# Designing a nanobody against an archaeal inositol-1-monophosphatase

Target, inositol-1-monophosphatase from Nitrososphaeria (possibly one domain of it): MSVLEILKECAMNVYNNTKDIIGTAEGREKFEIGAGGDVSTKIDLIAEKSVFDTLKKNAFVPNVVGEECGLVKGKDAGLIVMDGVDGTTNANCGLPFYCCSLAYSPDTNLTSVTDSVVFNLVSGDIFYASNSKGSFMNDKRLSVVKNHPLTISDMVIGLNISGLSKEHFNAISDLISSVSHIRHLGANALELCYFARGSIDAYIDIRNKIRSIDMAACYLIAKEAGGLIFDTNGRELNCQLSIDTRMSFIAVSSNEVYNWIKNFINS

Starting nanobody (VHH): EVQLVESGGGLVQPGGSLRLSCVGSGRSLSDFLLGWYRQAPGQEPEFLARIYLDGYTKYADSVKGRFTISRDLAKSTVYLQMDYLKPEDTAVYYCNALDIMEISQAWGQGTQVTVSS

This is the structural model for those sequences.
Amino acid sequence: MSVLEILKECAMNVYNNTKDIIGTAEGREKFEIGAGGDVSTKIDLIAEKSVFDTLKKNAFVPNVVGEECGLVKGKDAGLIVMDGVDGTTNANCGLPFYCCSLAYSPDTNLTSVTDSVVFNLVSGDIFYASNSKGSFMNDKRLSVVKNHPLTISDMVIGLNISGLSKEHFNAISDLISSVSHIRHLGANALELCYFARGSIDAYIDIRNKIRSIDMAACYLIAKEAGGLIFDTNGRELNCQLSIDTRMSFIAVSSNEVYNWIKNFINS
Amino acid sequence: EVQLVESGGGLVQPGGSLRLSCVGSGRSLSDFLLGWYRQAPGQEPEFLARIYLDGYTKYADSVKGRFTISRDLAKSTVYLQMDYLKPEDTAVYYCNALDIMEISQAWGQGTQVTVSS
């Protein structure tokens, strides 16, 4: 099987093994004592176990980095970057927007990711891409918005502002006041997939809090749909795929949209 | 099955230091995410530190810069070095071993740390 097909099987197994317990007391069961930010829940562990079991069944065991497991060395080349459940707060609150996010890269650079899957754990929709092969949702090719928005007020803009500092709020307050259609949906990887589908025109997070597990899969999916993803300095987004990586980004459908958005960001 | 035994607790003055040890038996500690937790009377348990399979470490904000987790896999031991201790650090301290692959965990019985002038 190809790497992409193995990742798809991993995501399908996460879905099948978690669907009946997400949103239940069993799925929220804490596996360790303590209230620190690193307490694992049963759902998170089942998701990661599902990935590991699938990799073993396919005799393909590269290095894996994930939120619960950290870095686990494998026998095969390359790295899998996983977030077994992205949007856990939504899942726990009963908001229907959360996913499984899986990426494969031959090295540790975000720009080197070659295969990606984001699986909508609510709808069962599967987003995927391979390098230079385009990106798809349920085998339908994705493209970012082909028609240019008439004005910034016509745009639908995704923003992630959870835990935003006063300094960062001041940096984007003009943007917030200038657009009519803001979405904050609570699952980064899935939001960028809908950007790649053309459902939103831009997605912005300037908090410097996005982790490699949040970005690795959806980065390739968005890029293969024609999306442009910049850091806050206007350079193409890149980073190391490590557990410590934190980033900000501006994802847009065109350079023209980028220029409109950057005029409202005071950094 | 892995069994864990903590030691090294005791009475210490504010500003002092202690080193806790947790000895594992039954299985290699190399297979586990290893952590330290504490619980004061009438309080919820609190995560302190974790060391991952590759040696990466993570700390709760309340102890970052004061506490250090480490391990010696040859001795089947995980450590918590606690410096600049404060009265609010008074608690029973527990070590934990989490097996991601079996979705199972083990706890020690705890060791008392008391910080008092």

Enzymes of this family release free inositol from inositol monophosphate. Everything reported here is an in silico prediction: structures and outcomes alike came from a model, and nothing was measured.

## The site

The binder faced a mostly greasy patch of the target with a few charges around it. A strand supplied F31, E32 and I33, with G34, A35 and G37 just beyond. A helix offered L45, I46, E48, K49 and F52. Loops added E68, C69, L71 and V72 on one side and I243 and D244 on another.

In the starting design, CDR3 did much of the work. The binder's I103 sat against F31, L45, I46 and K49, while L98, I100 and M101 covered L45, E68, C69 and F52. From CDR2, Y52 lay on C69 and G70, D54 on L71, and Y56 on I243 and D244, with a hydrogen bond to D244. Framework residues Y37, P45, F47 and W107 lined the E32 to G36 stretch. This design was the first template, the reference for each candidate until a better one replaced it.

## CDR2 and the edge of CDR1

The first candidate carried two CDR2 mutations, R50N and L53V. If both are made, binding to the target is likely to be poorer, so the template stayed. R50 had only grazed the target's E32, and L53 had brushed L71 and V72. The model could not place either replacement with confidence. R50N removed a positive charge near an acidic residue and L53V trimmed a greasy side chain; either could have contributed, and the pair cannot be separated.

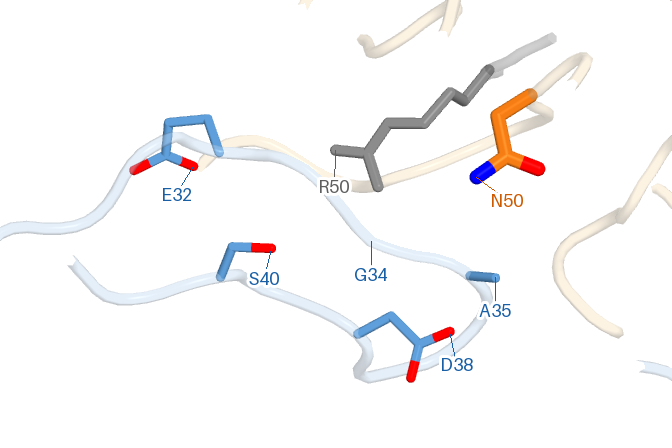
Close-up of R50N near the target's E32, G34, A35 and D38, with the old side chain gray, the new one orange and target residues blue. Each close-up shows one of several predicted models, with close polar atoms joined by dashes; the text goes by what most predictions agree on, which may be fewer bonds.

The next candidate paired Y52S with D54N, also in CDR2. Annotation for the binder: the pair makes it bind the target much worse, by prediction, and the template was kept. Y52 had covered C69 and G70, and D54 had rested on L71; neither new residue had a reliable modelled position. Y52S swapped a broad aromatic ring for a very small polar group, which probably cost contact area. The share owed to D54N is unknown.

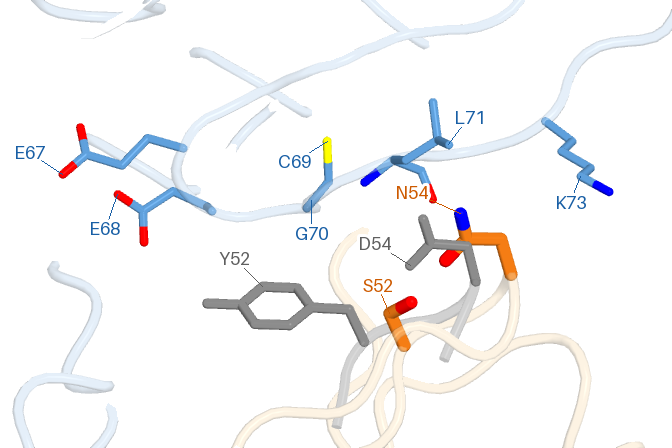
Close-up of Y52S and D54N beside the target's C69, G70 and L71.

L33F in CDR1 was then combined with Y56S in CDR2. Annotation: L33F with Y56S, probably a far worse binder. The template did not change. L33 had lightly touched E68 and C69, whereas Y56 had lain on I243 and D244 and hydrogen-bonded to D244. The new contacts could not be read with confidence. Loss of bulk at position 56 is a plausible reason, though L33F may have done harm too.

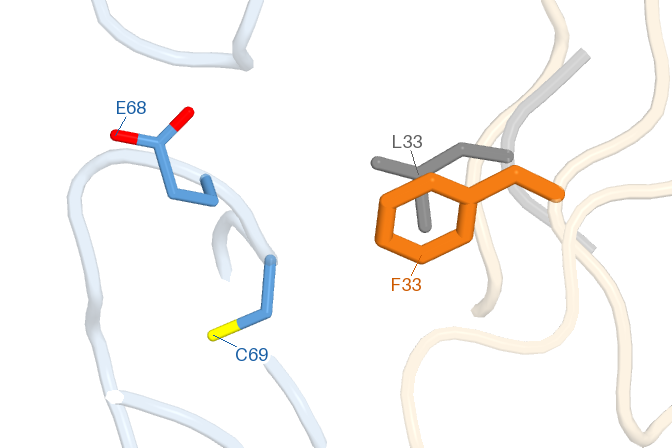
Close-up of L33F near the target's E68 and C69.

K58S, late in CDR2, was tried alone. If it is made, binding to the target is likely to be comparable, and the template was retained. K58 had held no lasting contact with the target, and S58 merely skimmed A35. Elsewhere, the binder's L33 now settled on C69. Since the lysine was not engaged in this template, losing its charge probably cost little.

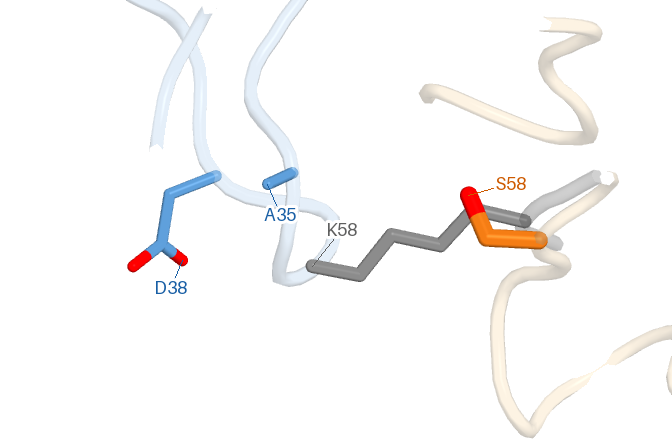
Close-up of K58S near the target's A35 and D38.

## CDR3 against the helix

Position 103, in CDR3, was tested first with I103D. Annotation for the binder: I103D makes it bind the target far worse, by prediction, so the template held. I103 had nestled among F31, L45, I46 and K49, and no dependable placement emerged for D103. A negative charge is a poor match for the greasy members of that group, and the nearby lysine evidently did not make up for it in the model.

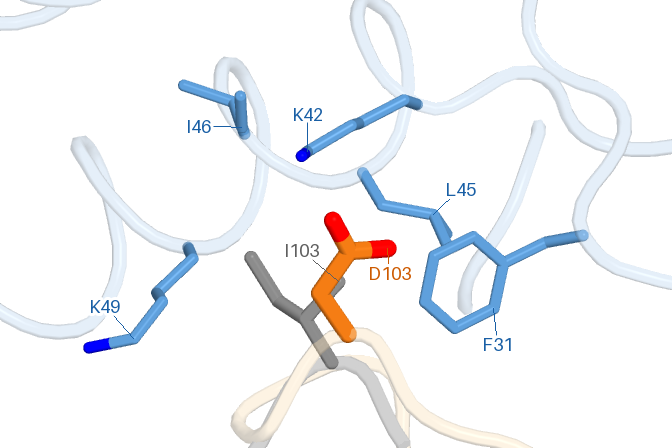
Close-up of I103D, laid onto the earlier design's pose, beside the target's F31, L45, I46 and K49.

The same position then received I103L. Annotation: I103L, probably a better binder. It became the new template. L103 kept its contacts with L45, I46 and K49 but gave up F31, while the neighboring I100 gained F52. Leucine preserved the greasy character of the spot, but the contacts do not clearly show why it should outrank isoleucine.

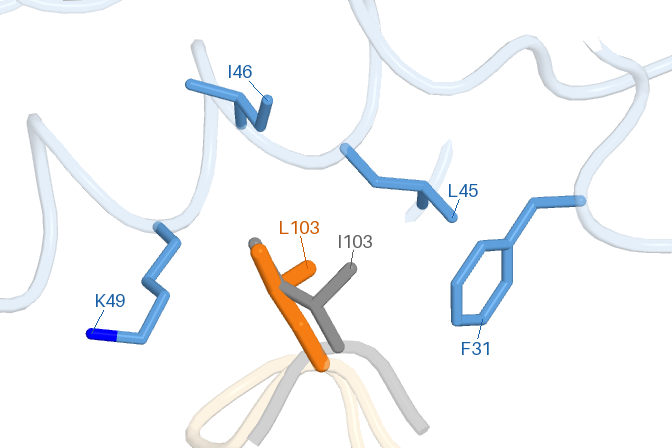
Close-up of I103L beside the target's F31, L45, I46 and K49.

## The CDR2 loop over C69 and V72

Onto that template went L53Y in CDR2. If L53Y is made, binding to the target is likely to be better, and this candidate was carried forward. Both the old leucine and the new tyrosine sat against V72, so the listed contact did not change. The larger aromatic side chain may simply have covered more of the greasy surface there.

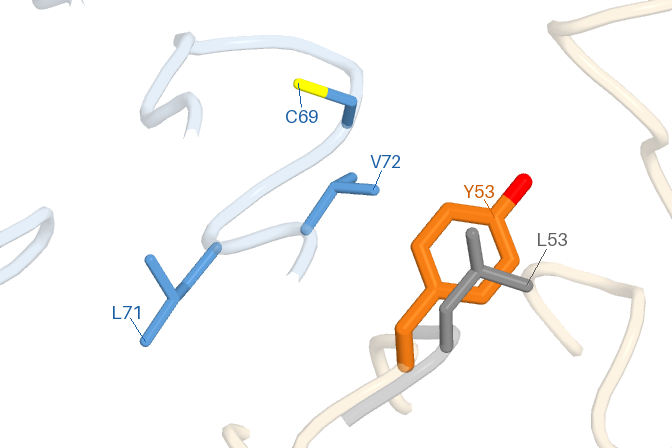
Close-up of L53Y beside the target's C69, L71 and V72.

Y52F came next, removing only a hydroxyl. Annotation for the binder: Y52F makes it bind the target no differently, by prediction, and the template remained in place. F52 of the binder occupied the same ground as Y52, against C69 and G70. The aromatic ring, rather than the hydroxyl, was probably what counted in this pose.

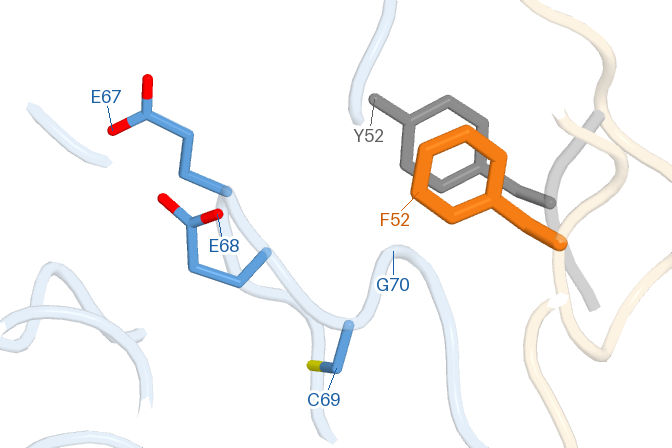
Close-up of Y52F beside the target's E68, C69 and G70.

## CDR1 and CDR3 changed together

One candidate joined L33T in CDR1 to L103I in CDR3, the latter restoring the original isoleucine. Annotation: L33T with L103I, probably a better binder. It became the template, now with T33, Y53 and I103.

L33 had rested on C69, but T33 made no lasting contact. I103 recovered F31 while keeping L45, I46 and K49. The whole binder also shifted: F47 moved onto I33, R50 came to lie on E32 and I33, and Y52 left C69 and G70. The new position of R50, a positive residue beside acidic E32, may have helped. Nothing here shows which mutation drove the gain.

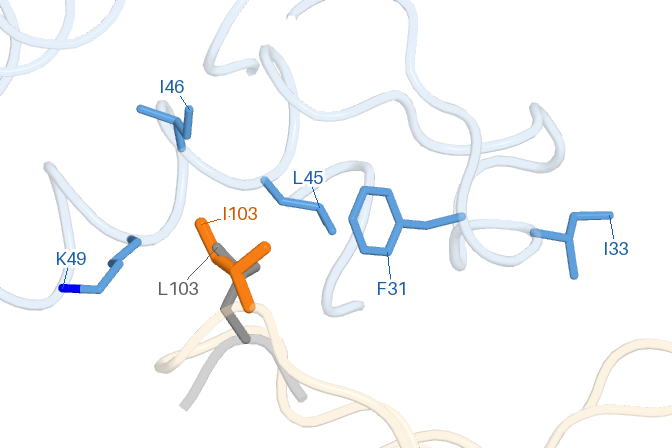
Close-up of L103I beside the target's F31, I33, L45, I46 and K49.

## CDR2 beside I243 and D244

Y56M tested the far side of CDR2. If it is made, binding to the target is likely to be comparable, and the template was left as it was. Y56 had touched A35, I243 and D244 and hydrogen-bonded to D244. M56 kept A35 and I243 but lost D244 altogether. Nearby, Y52 picked up I33 as R50 let it go. A sizable greasy side chain apparently compensated for the missing hydrogen bond.

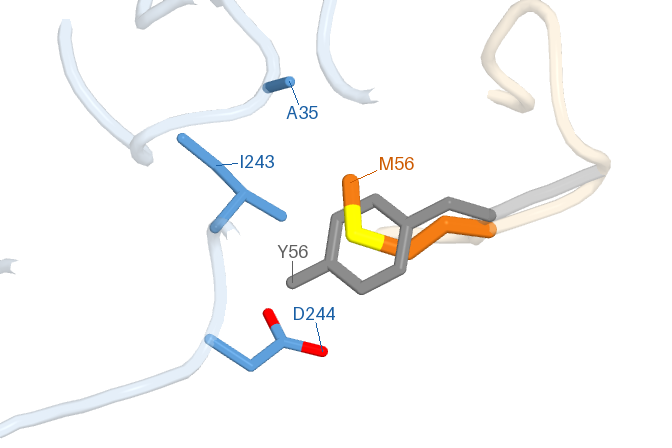
Close-up of Y56M beside the target's A35, I243 and D244.

## The CDR3 core

L98F enlarged a residue near the middle of the interface. Annotation for the binder: L98F makes it bind the target worse, by prediction, so the template stood. L98 had covered F31, E32 and L45; F98 held F31 and L45 but traded E32 for I33. Around it, Y37 lost its packing against E32 and switched its hydrogen bond from that residue's side chain to its backbone, F47 moved from I33 to E32, and Y52 reached I33. The bulkier ring may have disturbed a snug fit, though gains and losses were mixed.

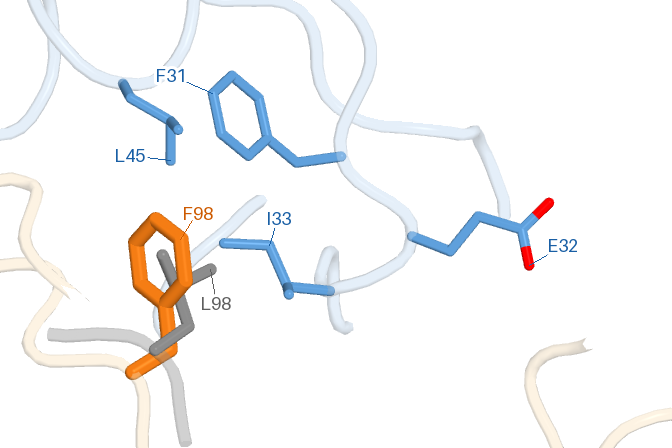
Close-up of L98F beside the target's F31, E32, I33 and L45.

K58T in CDR2 was paired with I100V in CDR3. Annotation: K58T with I100V, probably a far worse binder. The template was unchanged. In the shifted pose K58 had lain along A35 and G37, and T58 lost both. V100 still met L45, E68 and C69, as I100 had. R50 also dropped I33, and Y56 dropped A35. Shorter side chains at both sites probably filled less space, but the contacts do not account for so large a fall or assign it to one mutation.

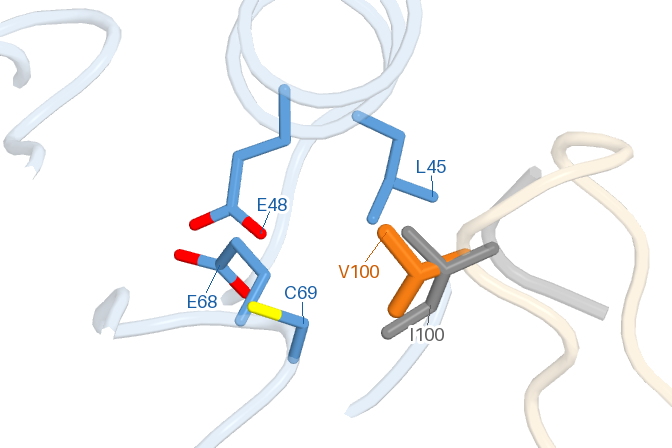
Close-up of I100V beside the target's L45, E48, E68 and C69.

N96G and I100L, both in CDR3, were made together. If both are made, binding to the target is likely to be much poorer, and the template persisted. N96 had leaned on E32, a contact G96 could not hold. L100 kept L45 and found F52, but abandoned E68 and C69. The pose moved again: R50 formed a salt bridge with D38 yet left E32 and I33, F47 lost I33, and Y52 returned to C69 and G70. Losing the asparagine side chain removed one contact outright; how much each mutation mattered remains open.

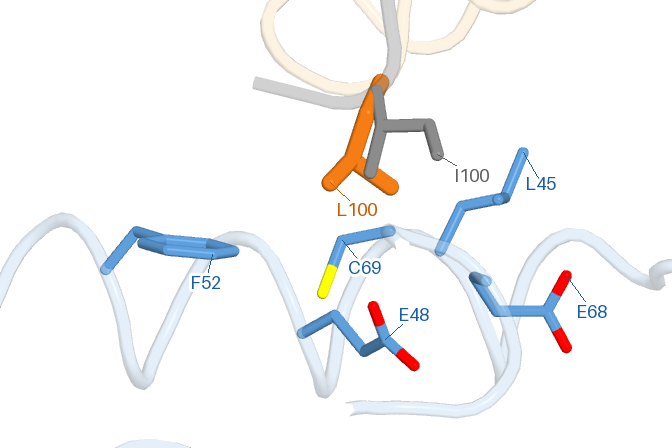
Close-up of I100L beside the target's L45, F52, E68 and C69.

I100F was made alone. Annotation for the binder: I100F makes it bind the target far worse, by prediction, and the template was not replaced. I100 had filled the space between L45, E68 and C69, and F100 could not be positioned with confidence. A large aromatic ring was probably too big for a spot that suited isoleucine.

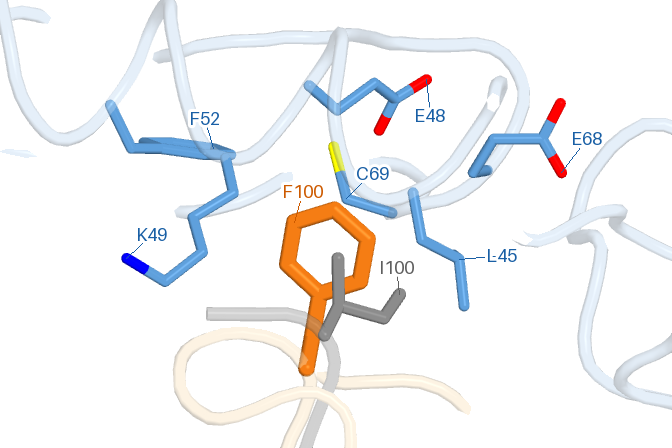
Close-up of I100F beside the target's L45, F52, E68 and C69.

## The best design

The strongest candidate overall was the one carrying T33, Y53 and I103, which differs from the start by L33T and L53Y. It was predicted to bind far better than the starting design, with moderate confidence in its modelled interface.

Best design: EVQLVESGGGLVQPGGSLRLSCVGSGRSLSDFTLGWYRQAPGQEPEFLARIYYDGYTKYADSVKGRFTISRDLAKSTVYLQMDYLKPEDTAVYYCNALDIMEISQAWGQGTQVTVSS

Here Y52 hydrogen-bonded to the backbone of I33 and G34, Y53 covered C69 and V72, and M101 reached F52 and V72.

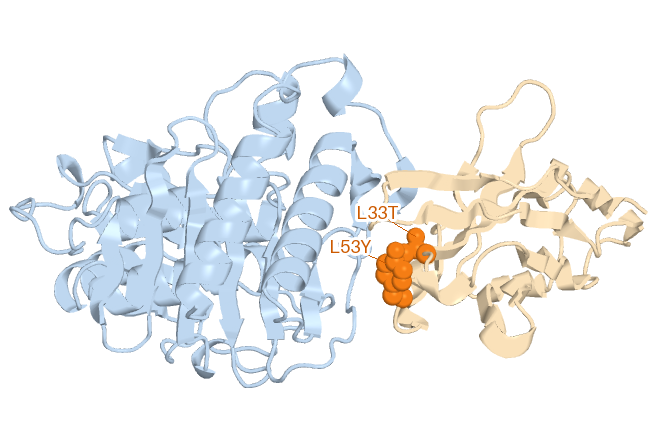
The whole final complex, with the target pale blue, the binder pale orange, and the side chains that differ from the start shown as orange spheres.

## What this target wants from a binder

The predictions favor a greasy CDR3 core. Position 103 should stay aliphatic: isoleucine and leucine each appeared in improved candidates, while aspartate was heavily penalized. Position 100 favors isoleucine. Phenylalanine alone failed badly there, and valine and leucine appeared only in poor pairs. Leucine suits position 98 better than phenylalanine.

In CDR2, tyrosine at 53 was favored over leucine. Position 52 wants an aromatic ring, although phenylalanine was tested only before the pose shifted and Y52 gained its backbone hydrogen bonds. Position 56 tolerates tyrosine or methionine; serine there fared badly, but only beside L33F. Keeping R50 near E32, K58 along A35 and G37, and N96 against E32 is sensible, though the evidence for each comes from paired mutations, and K58S was neutral in an earlier pose. Threonine at 33 is compatible with the best design, its own effect unresolved.

The changes to avoid are a negative charge facing L45 and I46, an oversized ring in the CDR3 core, and the loss of several contact-making side chains at once.